Exploring an antibody Fv against a helix-turn-helix regulator

The target is a helix-turn-helix transcriptional regulator from Bacillota, possibly a single domain of it: MNIAATIIEIRKQRKMTQEDFAKLFHVTRQTVSNWENEKSYPDIKTLVEISDEFDISLDNPADH

The starting Fv has heavy (H:) and light (L:) chains, each numbered sequentially: VH: EVQLLESGGGLVQPGGSLRLSCAASGFTIDDYSMSWVRQAPGKGLEWVSAILTYKGRTYYADSVKGRFTISRDNSKNTLYLQMNSLRAEDTAVYYCARFGPNGGLYFDLWGRGTLVTVSS VL: QSVLTQPPSVSAAPGQKVTISCSGSSSNIIIDALSWYQQLPGTAPKLLIYDISKRASGIPDRFSGSKSGTSATLGITGLQTGDEADYYCGTLYFKKFSFVFGGGTKLTVL

The two are predicted to dock like this:
């Protein structure tokens, strides 16, 4: 499952719109749409923020 | 000139420890996420560890977790890799590498490497 | 096994074109962030291409990148003997933060 599919699955599970998701990460709704349509990808910071917010393992359990 | 220079490599026995240093010049190390990447003799590149600008998060390859610690000292503009419980399979040239600007997921600057040999 | 698979070697004559493939075996990679590195004999790697198709500073346009699905391709035209090197692809595996490299491809210019 690629990053786009992962974002869509998170939004569906949490019953969030693209705009709701965008507000959490301080980006525009268009940016989230571009991620979901594979037109762009989140930078390192945003990938870590998404992981933190939704408890997706990024393999650093010793820090928590 | 923008460069990375690794040091601290050498010969060490299995079970030993070694600390690698990577001095950055021409840029501020704290402005970039950084990594260690290694290459065993005659083999390909293997990512080892990263330290991010975001919250100082650290990450490790499974092969080194619990044994290696990445850190940096911003006052010395230097990245470190503390390597404990060394094994023969850790023998490699260790490169310091810088992630691209603005959270880019690529390495735009590499050092020349320092050789670590773990042998009885 | 290897998340990114490259052919072990390729060869062509000076002036010719080659392509080097990088095939993803997992959909957990960020294909659009894939980068290519050149390692000349006895030297450190150097960035050629990032974000699939963007050339790093100073890289001539005879180096190019493209993708199809979870696979990427490095193209090199106008081969020169100085292009003889090992070439690696790399990207992020995002299910756990882990940067992954392909196994490398040795280019021989005959």
């Amino acid at each position: 499952m690629n990053i786009a599919a992962t974002i869509i699955e998170i939004r569906k599970q949490r019953k969030m719109t693209q705009e709701d998701f965008a507000k959490l990460f301080h980006v525009t709704r268009q940016t989230v749409s571009n991620w979901e349509n594979e037109k762009s990808y989140p930078d390192i910071k945003t990938l870590v923020e998404i992981s933190d917010e939704f408890d997706i393992s990024l393999d650093n359990p010793a820090d928590h | 000139e923008v460069q990375l220079l690794e040091s601290g490599g050498g010969l060490v026995q299995p079970g030993g420890s070694l600390r690698l240093s990577c001095a950055a010049s021409g840029f501020t190390i704290d402005d970039y996420s950084m990594s260690w990447v290694r290459q065993a003799p005659g083999k390909g590149l293997e990512w080892v560890s990263a330290i991010l600008t975001y919250k100082g998060r650290t990450y490790y390859a499974d092969s080194v977790k619990g044994r290696f610690t990445i850190s940096r000292d911003n006052s010395k503009n230097t990245l470190y890799l503390q390597m404990n419980s060394l094994r023969a399979e850790d023998t490699a040239v260790y490169y310091c590498a810088r992630f691209g600007p603005n959270g880019g997921l690529y390495f735009d600057l590499w050092g020349r490497g320092t050789l670590v040999t773990v042998s009885s | 096994q290897s998340v990114l698979t490259q052919p072990p070697s390729v060869s062509a004559a000076p002036g010719q074109k080659v392509t080097i493939s990088c095939s993803g075996s997992s959909s957990n990679i960020i294909i659009d962030a894939l980068s290519w590195y050149q390692q000349l004999p006895g030297t450190a790697p150097k960035l050629l291409i990032y974000d699939i198709s963007k050339r790093a500073s100073g890289i001539p346009d005879r180096f190019s990148g493209s993708k199809s699905g979870t696979s990427a391709t490095l193209g090199i035209t106008g081969l020169q003997t100085g292009d003889e090197a090992d070439y690696y692809c790399g990207t992020l595996y995002f299910k756990k933060f882990s940067f992954v490299f392909g196994g490398g491809t040795k280019l021989t210019v005959l």

All structures and binding effects described here come from computation, not measurement.

What happens when the starting design, our first incumbent, receives H:Tyr54Trp/L:Ser27His/L:Asn28Asp?

Result: Predicted binding is essentially unchanged, and the incumbent stays. In CDR-H2, H:Tyr54 rests against the target's Lys45, Val48 and Glu49 (unprefixed residues always belong to the target). Tryptophan, though larger, loses Glu49. In CDR-L1, L:His27 gives up serine's hydrogen bond to the Met1 backbone, but L:Asp28 forms one, which may compensate.

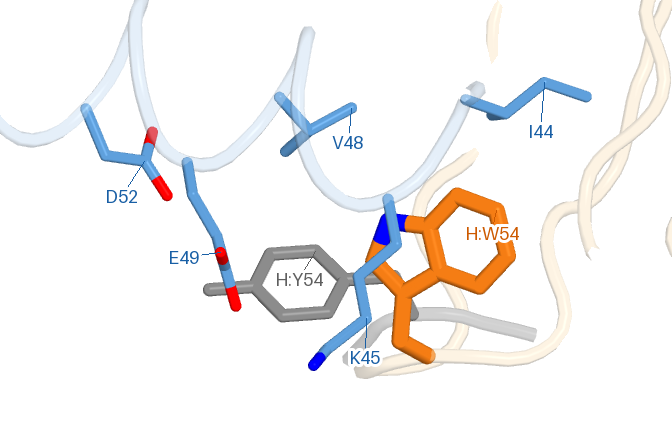
H:Tyr54Trp near Lys45, Val48 and Glu49, with the old side chain gray, the new one orange and target residues blue. Here and below, any dashes link polar atoms that lie close in one sampled model; the text follows the consensus of the predictions, so the two can differ.

How does H:Tyr54Trp/H:Leu105Asn/L:Asp32Glu fare?

Result: The predicted effect is negative, and the mutant cannot be placed reliably on the target. In the incumbent, H:Leu105 of CDR-H3 covers Tyr41 and Ile44, while L:Asp32 of CDR-L1 also meets Tyr41. Since H:Trp54 was tolerated before, suspicion falls on the other replacements, particularly the polar asparagine facing a hydrophobic patch.

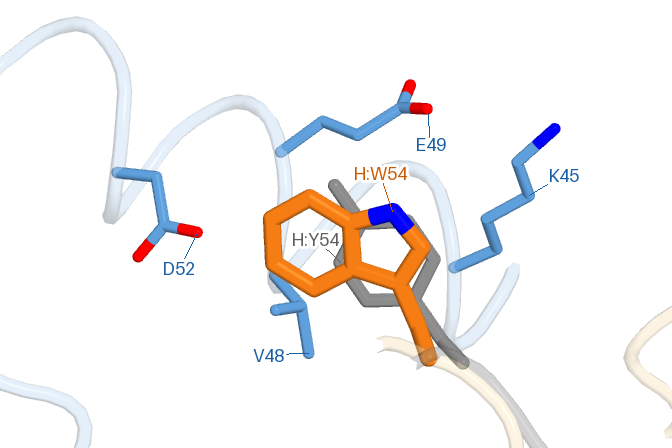
H:Tyr54Trp with the target's Lys45, Val48, Glu49 and Asp52.

What about H:Tyr54Val/L:Lys96His?

Result: Predicted binding is reduced, with no trustworthy model of the complex. Valine is probably too short to cover the helix surface that H:Tyr54 spans, and histidine may not reproduce the contact between L:Lys96 of CDR-L3 and Leu58. Either could be responsible.

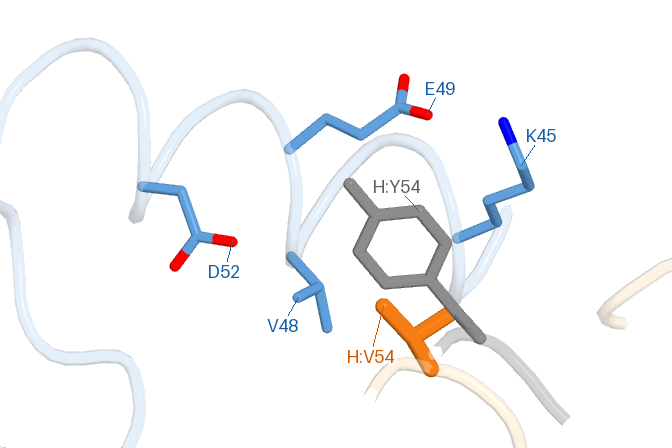
H:Tyr54Val beside Lys45, Val48, Glu49 and Asp52 of the target.

What does H:Arg57Lys/H:Phe99Gly/L:Ile30Val do?

Result: This mutant has a negative predicted effect, and its position on the target is uncertain. In the incumbent, H:Arg57 leans on Val48 and forms a salt bridge with Asp52, H:Phe99 contacts Ile44, and L:Ile30 touches Tyr41 and Leu47. Lysine keeps the charge, but every replacement shrinks a contacting side chain, so lost packing is a plausible cause.

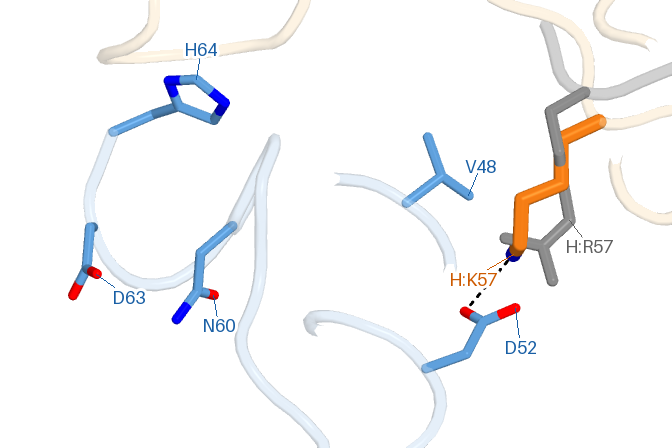
H:Arg57Lys with target residues including Val48 and Asp52.

Does H:Asn102Gly alone make a difference?

Result: Predicted binding stays about level, so the starting design remains the incumbent. This CDR-H3 position only grazes Asp43 as either asparagine or glycine, suggesting that its side chain contributes little.

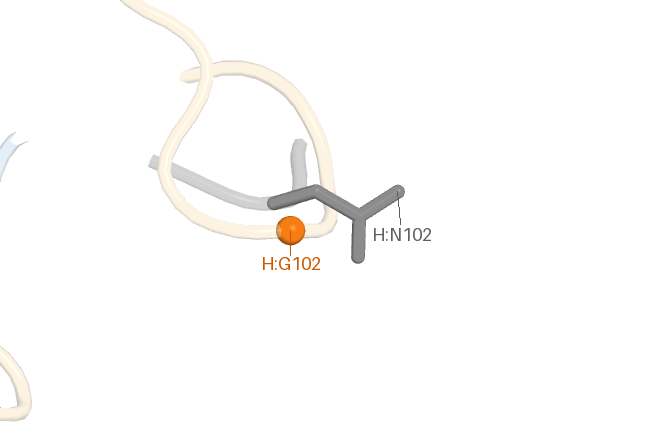
H:Asn102Gly, with no target residue near enough to draw.

What follows from H:Asp30Glu/L:Asp32Leu/L:Lys95Ile?

Result: Predicted binding is improved, and this mutant becomes the incumbent. Where L:Asp32 met only Tyr41, leucine lies along Glu38, Lys39, Ser40 and Tyr41. A nonpolar side chain plausibly suits the tyrosine ring and avoids placing negative charge near Glu38. L:Asn28 also gains a hydrogen bond to the Met1 backbone. H:Glu30 in CDR-H1 has no lasting contact, and L:Ile95 in CDR-L3 only brushes the loop around Leu58. Leucine is the likeliest contributor, though it was not tested alone.

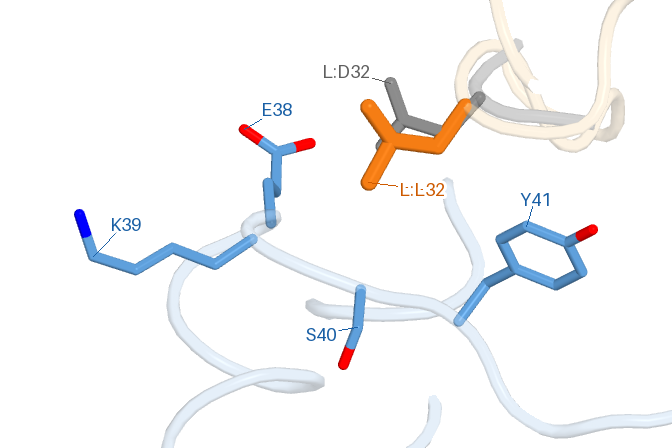
L:Asp32Leu alongside the target's Glu38, Lys39, Ser40 and Tyr41.

How does this incumbent respond to H:Ser33Asn/H:Gly103Asn/L:Leu92Phe?

Result: The predicted effect is positive, and all three replacements are carried forward. H:Asn103 in CDR-H3 settles against Asp43, which glycine hardly reached. In CDR-L3, L:Phe92 packs against Leu47 where leucine fell short, and L:Phe97 gains Val48. H:Asn33, like serine, only skims Ile44. L:Ser27 gains a backbone hydrogen bond with Asn2, while L:Asn28 loses its bond to Met1. Fuller packing around the target helix may explain the gain.

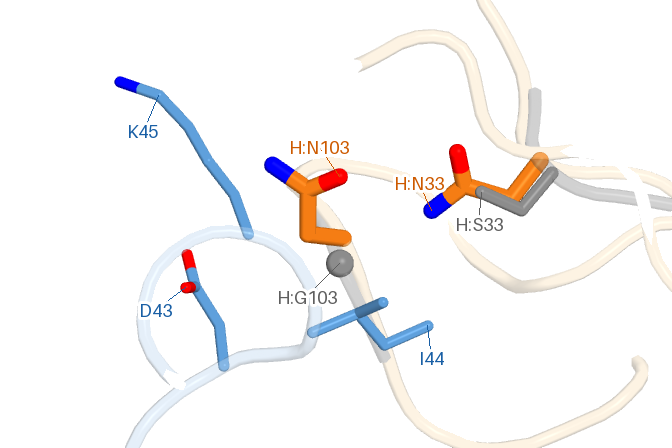
H:Gly103Asn and H:Ser33Asn near Asp43, Ile44 and Lys45.

What happens with H:Asn102Gly/L:Asn28Ser?

Result: Predicted binding is improved, making this mutant the incumbent. The contacts offer little explanation: H:Gly102 remains marginal to Asp43 and L:Ser28 to Met1, while L:Ser27 trades its backbone hydrogen bond with Asn2 for packing. H:Asn102Gly was neutral earlier, so the benefit may come from the serine or depend on the changed surroundings.

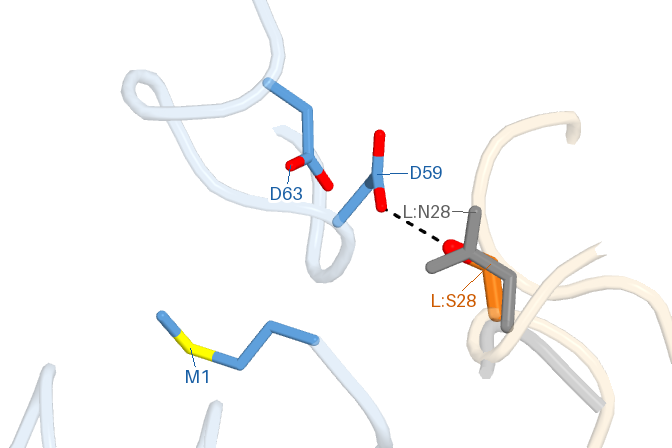
L:Asn28Ser with the target's Met1, Asp59 and Asp63.

Where does H:Tyr54Trp/L:Ser27Leu/L:Leu32Val lead?

Result: Predicted binding is sharply reduced. H:Trp54 again misses Glu49. L:Leu27 bonds to Asn2 through its backbone but has no hydroxyl to offer Met1. The shorter L:Val32 keeps Glu38 and Tyr41 but loses Ser40. Nearby, L:Phe94 leaves Asn2 for Leu47 and Ile56, and L:Ile30 gains Ile3. Because changes at H:54 and L:27 were tolerated in the first mutant, valine is a reasonable suspect, though unproven.

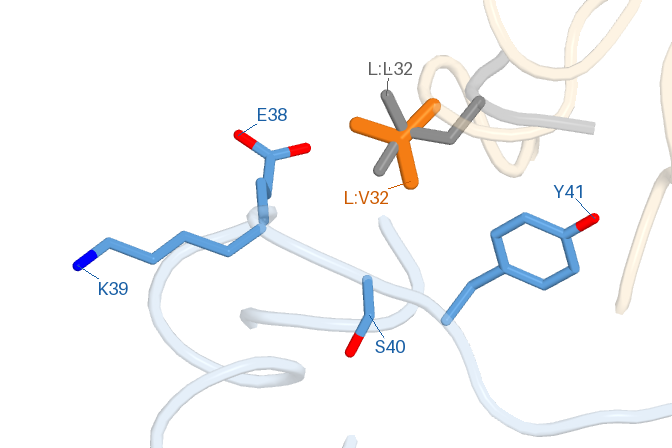
L:Leu32Val beside the target's Glu38, Lys39, Ser40 and Tyr41.

What is the effect of L:Ser28Gly/L:Leu32Asn/L:Phe92Leu?

Result: The predicted effect is strongly negative. L:Asn32 hydrogen-bonds to the Glu38 backbone and still meets Tyr41, but loses leucine's packing against Glu38 and Ser40. L:Leu92 scarcely reaches Leu47, and L:Phe97 shifts from Leu47 and Val48 to Ile44. L:Gly28 stays peripheral. The new hydrogen bond, even with a salt bridge gained between H:Lys55 and Asp52, apparently cannot make up for the lost packing.

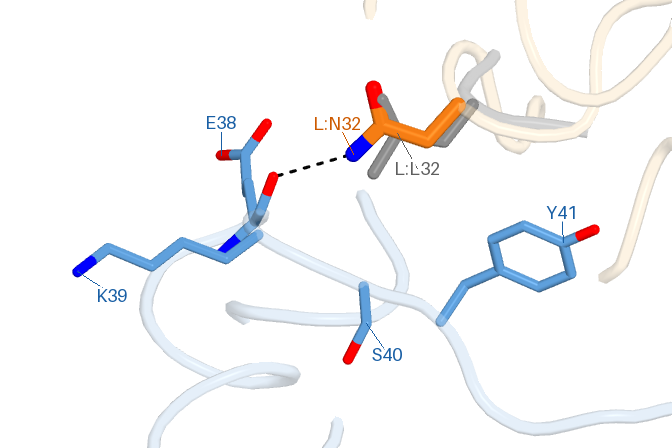
L:Leu32Asn with the target stretch from Glu38 to Tyr41.

How about H:Leu52Phe/L:Ser27Gly/L:Phe97Leu?

Result: Predicted binding is little changed, and the incumbent is retained. In CDR-H2, H:Phe52 adds Val48 to leucine's contact with Ile44, and H:Asn33 moves against Ile44. L:Leu97 keeps Leu47 and Ser51 but releases Val48 and Leu58, so the heavy chain may be covering what the light chain vacates. L:Gly27 loses both the hydrogen bond and close contact with Met1, suggesting that neither is essential.

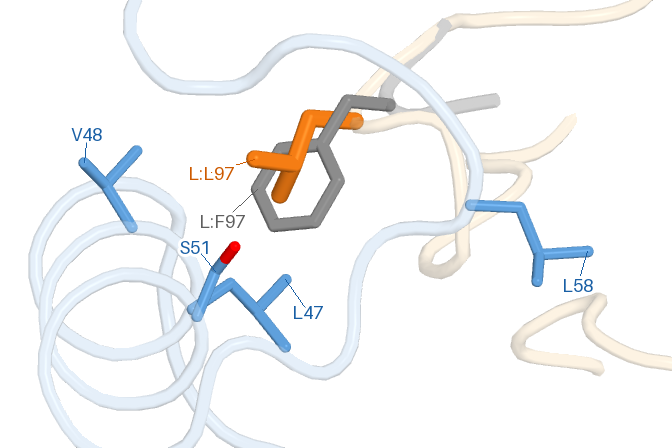
L:Phe97Leu near the target's Leu47, Val48, Ser51 and Leu58.

What comes of L:Ser27Arg/L:Ser28Thr/L:Phe92Leu?

Result: Predicted binding is greatly reduced. L:Arg27 touches Met1 and bonds to the Asn2 backbone but lacks serine's hydrogen bond to Met1, and L:Thr28 makes no stable contact. Once more, L:Leu92 retreats from Leu47 while L:Phe97 swaps Leu47 for Ile44. Both mutants that restore this leucine fare poorly, pointing to the value of the aromatic ring, although each carries other changes.

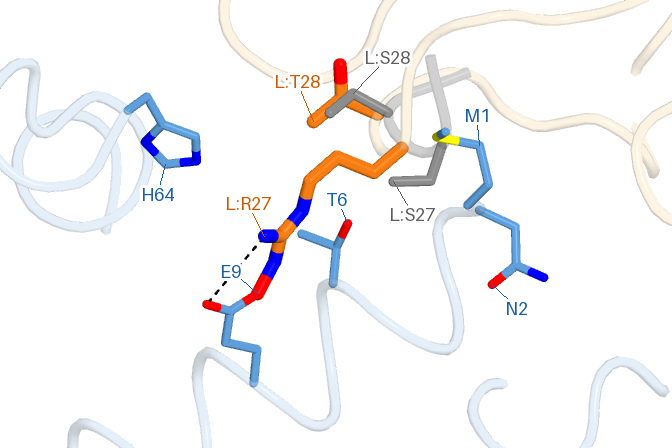
L:Ser27Arg and L:Ser28Thr near Met1, Asn2 and Thr6, with the old binder overlaid on the new pose.

What does the single replacement L:Tyr93Asp do?

Result: The predicted effect is positive, and the mutant takes over as incumbent. Neither tyrosine nor aspartate at this CDR-L3 position contacts the target consistently. However, neighboring L:Phe92 now reaches Ile44, while L:Ser27 loses its packing against Asn2. The gain belongs to this replacement, but the mechanism is presumably indirect, perhaps a small adjustment of the loop.

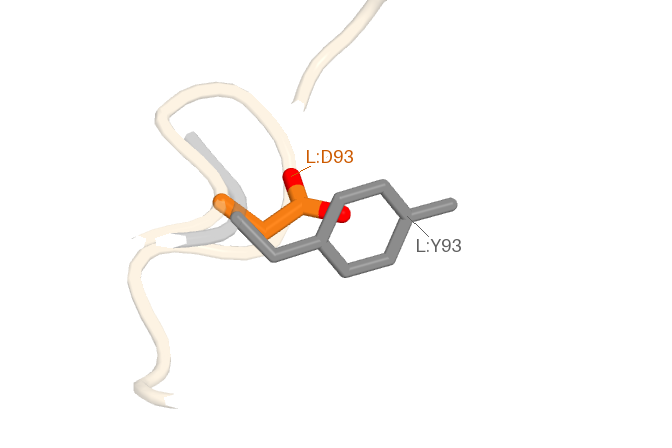
L:Tyr93Asp, with no target residue within drawing range.

And what of L:Ile52Val?

Result: Predicted binding is effectively unchanged, and the replacement is not kept. This CDR-L2 position makes no persistent target contact with either side chain. A backbone hydrogen bond between H:Asn103 and Ile44 disappears without evident cost.

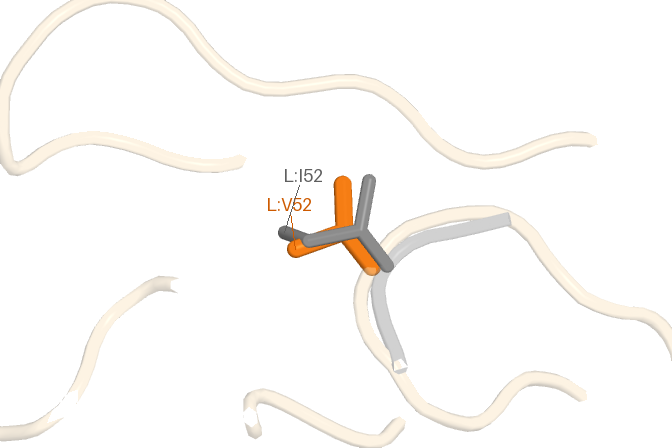
L:Ile52Val, with no target residue close enough to show.

How does L:Ile30Phe/L:Phe94Val/L:Ile95Leu turn out?

Result: The predicted effect is severely negative, and no dependable binding arrangement emerges. In the incumbent, L:Ile30 fits against Tyr41 and Leu47, L:Phe94 covers Asn2, Ile3 and Thr6, and L:Ile95 lightly touches the stretch from Ile56 to Asp59. Phenylalanine may crowd the first site and valine underfill the second, but their effects cannot be separated.

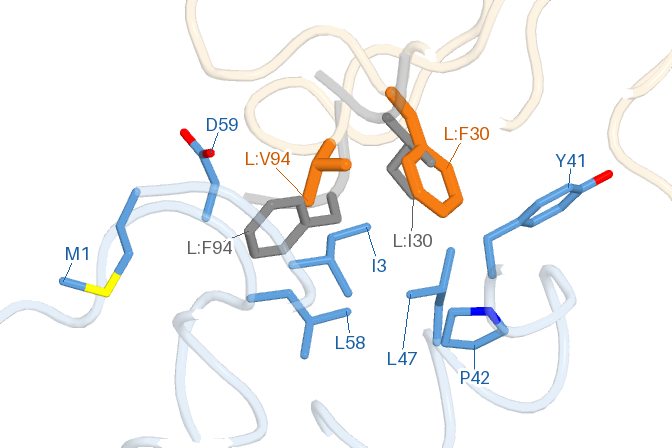
L:Phe94Val and L:Ile30Phe among target residues including Ile3, Tyr41 and Leu47.

The best design is therefore the incumbent established by L:Tyr93Asp. Its modelled interface is confident, and its predicted binding is greatly improved over the start. It carries H:Asp30Glu/H:Ser33Asn/H:Asn102Gly/H:Gly103Asn and L:Asn28Ser/L:Asp32Leu/L:Leu92Phe/L:Tyr93Asp/L:Lys95Ile.

Its sequence is: VH: EVQLLESGGGLVQPGGSLRLSCAASGFTIEDYNMSWVRQAPGKGLEWVSAILTYKGRTYYADSVKGRFTISRDNSKNTLYLQMNSLRAEDTAVYYCARFGPGNGLYFDLWGRGTLVTVSS VL: QSVLTQPPSVSAAPGQKVTISCSGSSSSIIILALSWYQQLPGTAPKLLIYDISKRASGIPDRFSGSKSGTSATLGITGLQTGDEADYYCGTFDFIKFSFVFGGGTKLTVL

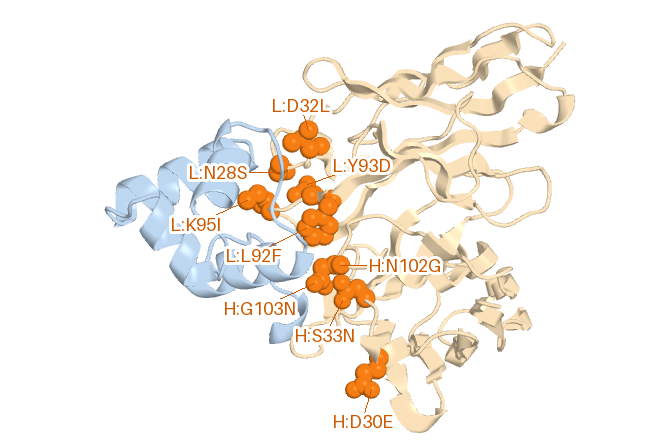
The final complex, with the target pale blue, the binder pale orange and side chains that differ from the start as orange spheres.

What does this target want from a binder? The predictions favor close hydrophobic coverage of Tyr41, Ile44, Leu47 and Val48. Aliphatic side chains at H:105, L:30 and L:32 surround Tyr41, with leucine at L:32 extending along the adjoining loop. Phenylalanine at L:92 spans Ile44 and Leu47, supported by nonpolar residues at H:52 and L:97, where some exchange of size appears tolerable. Aromatic rings at H:54 and L:94 cover the surfaces around Lys45 and Ile3.

Around this core, the favored design pairs H:Arg57 with Asp52 and framework H:Lys65 with Asp59, places H:Asn103 against Asp43, and hydrogen-bonds L:Asp51 to Tyr41. It also prefers aspartate to tyrosine at L:93, away from direct contact.

The predictions argue against shrinking several contacting side chains together, putting polar residues at H:105 or L:32, returning L:92 to leucine, or pairing a bulkier L:30 with a smaller L:94. These cautions come from combined replacements, but they suggest that well-fitted packing matters more here than an extra hydrogen bond.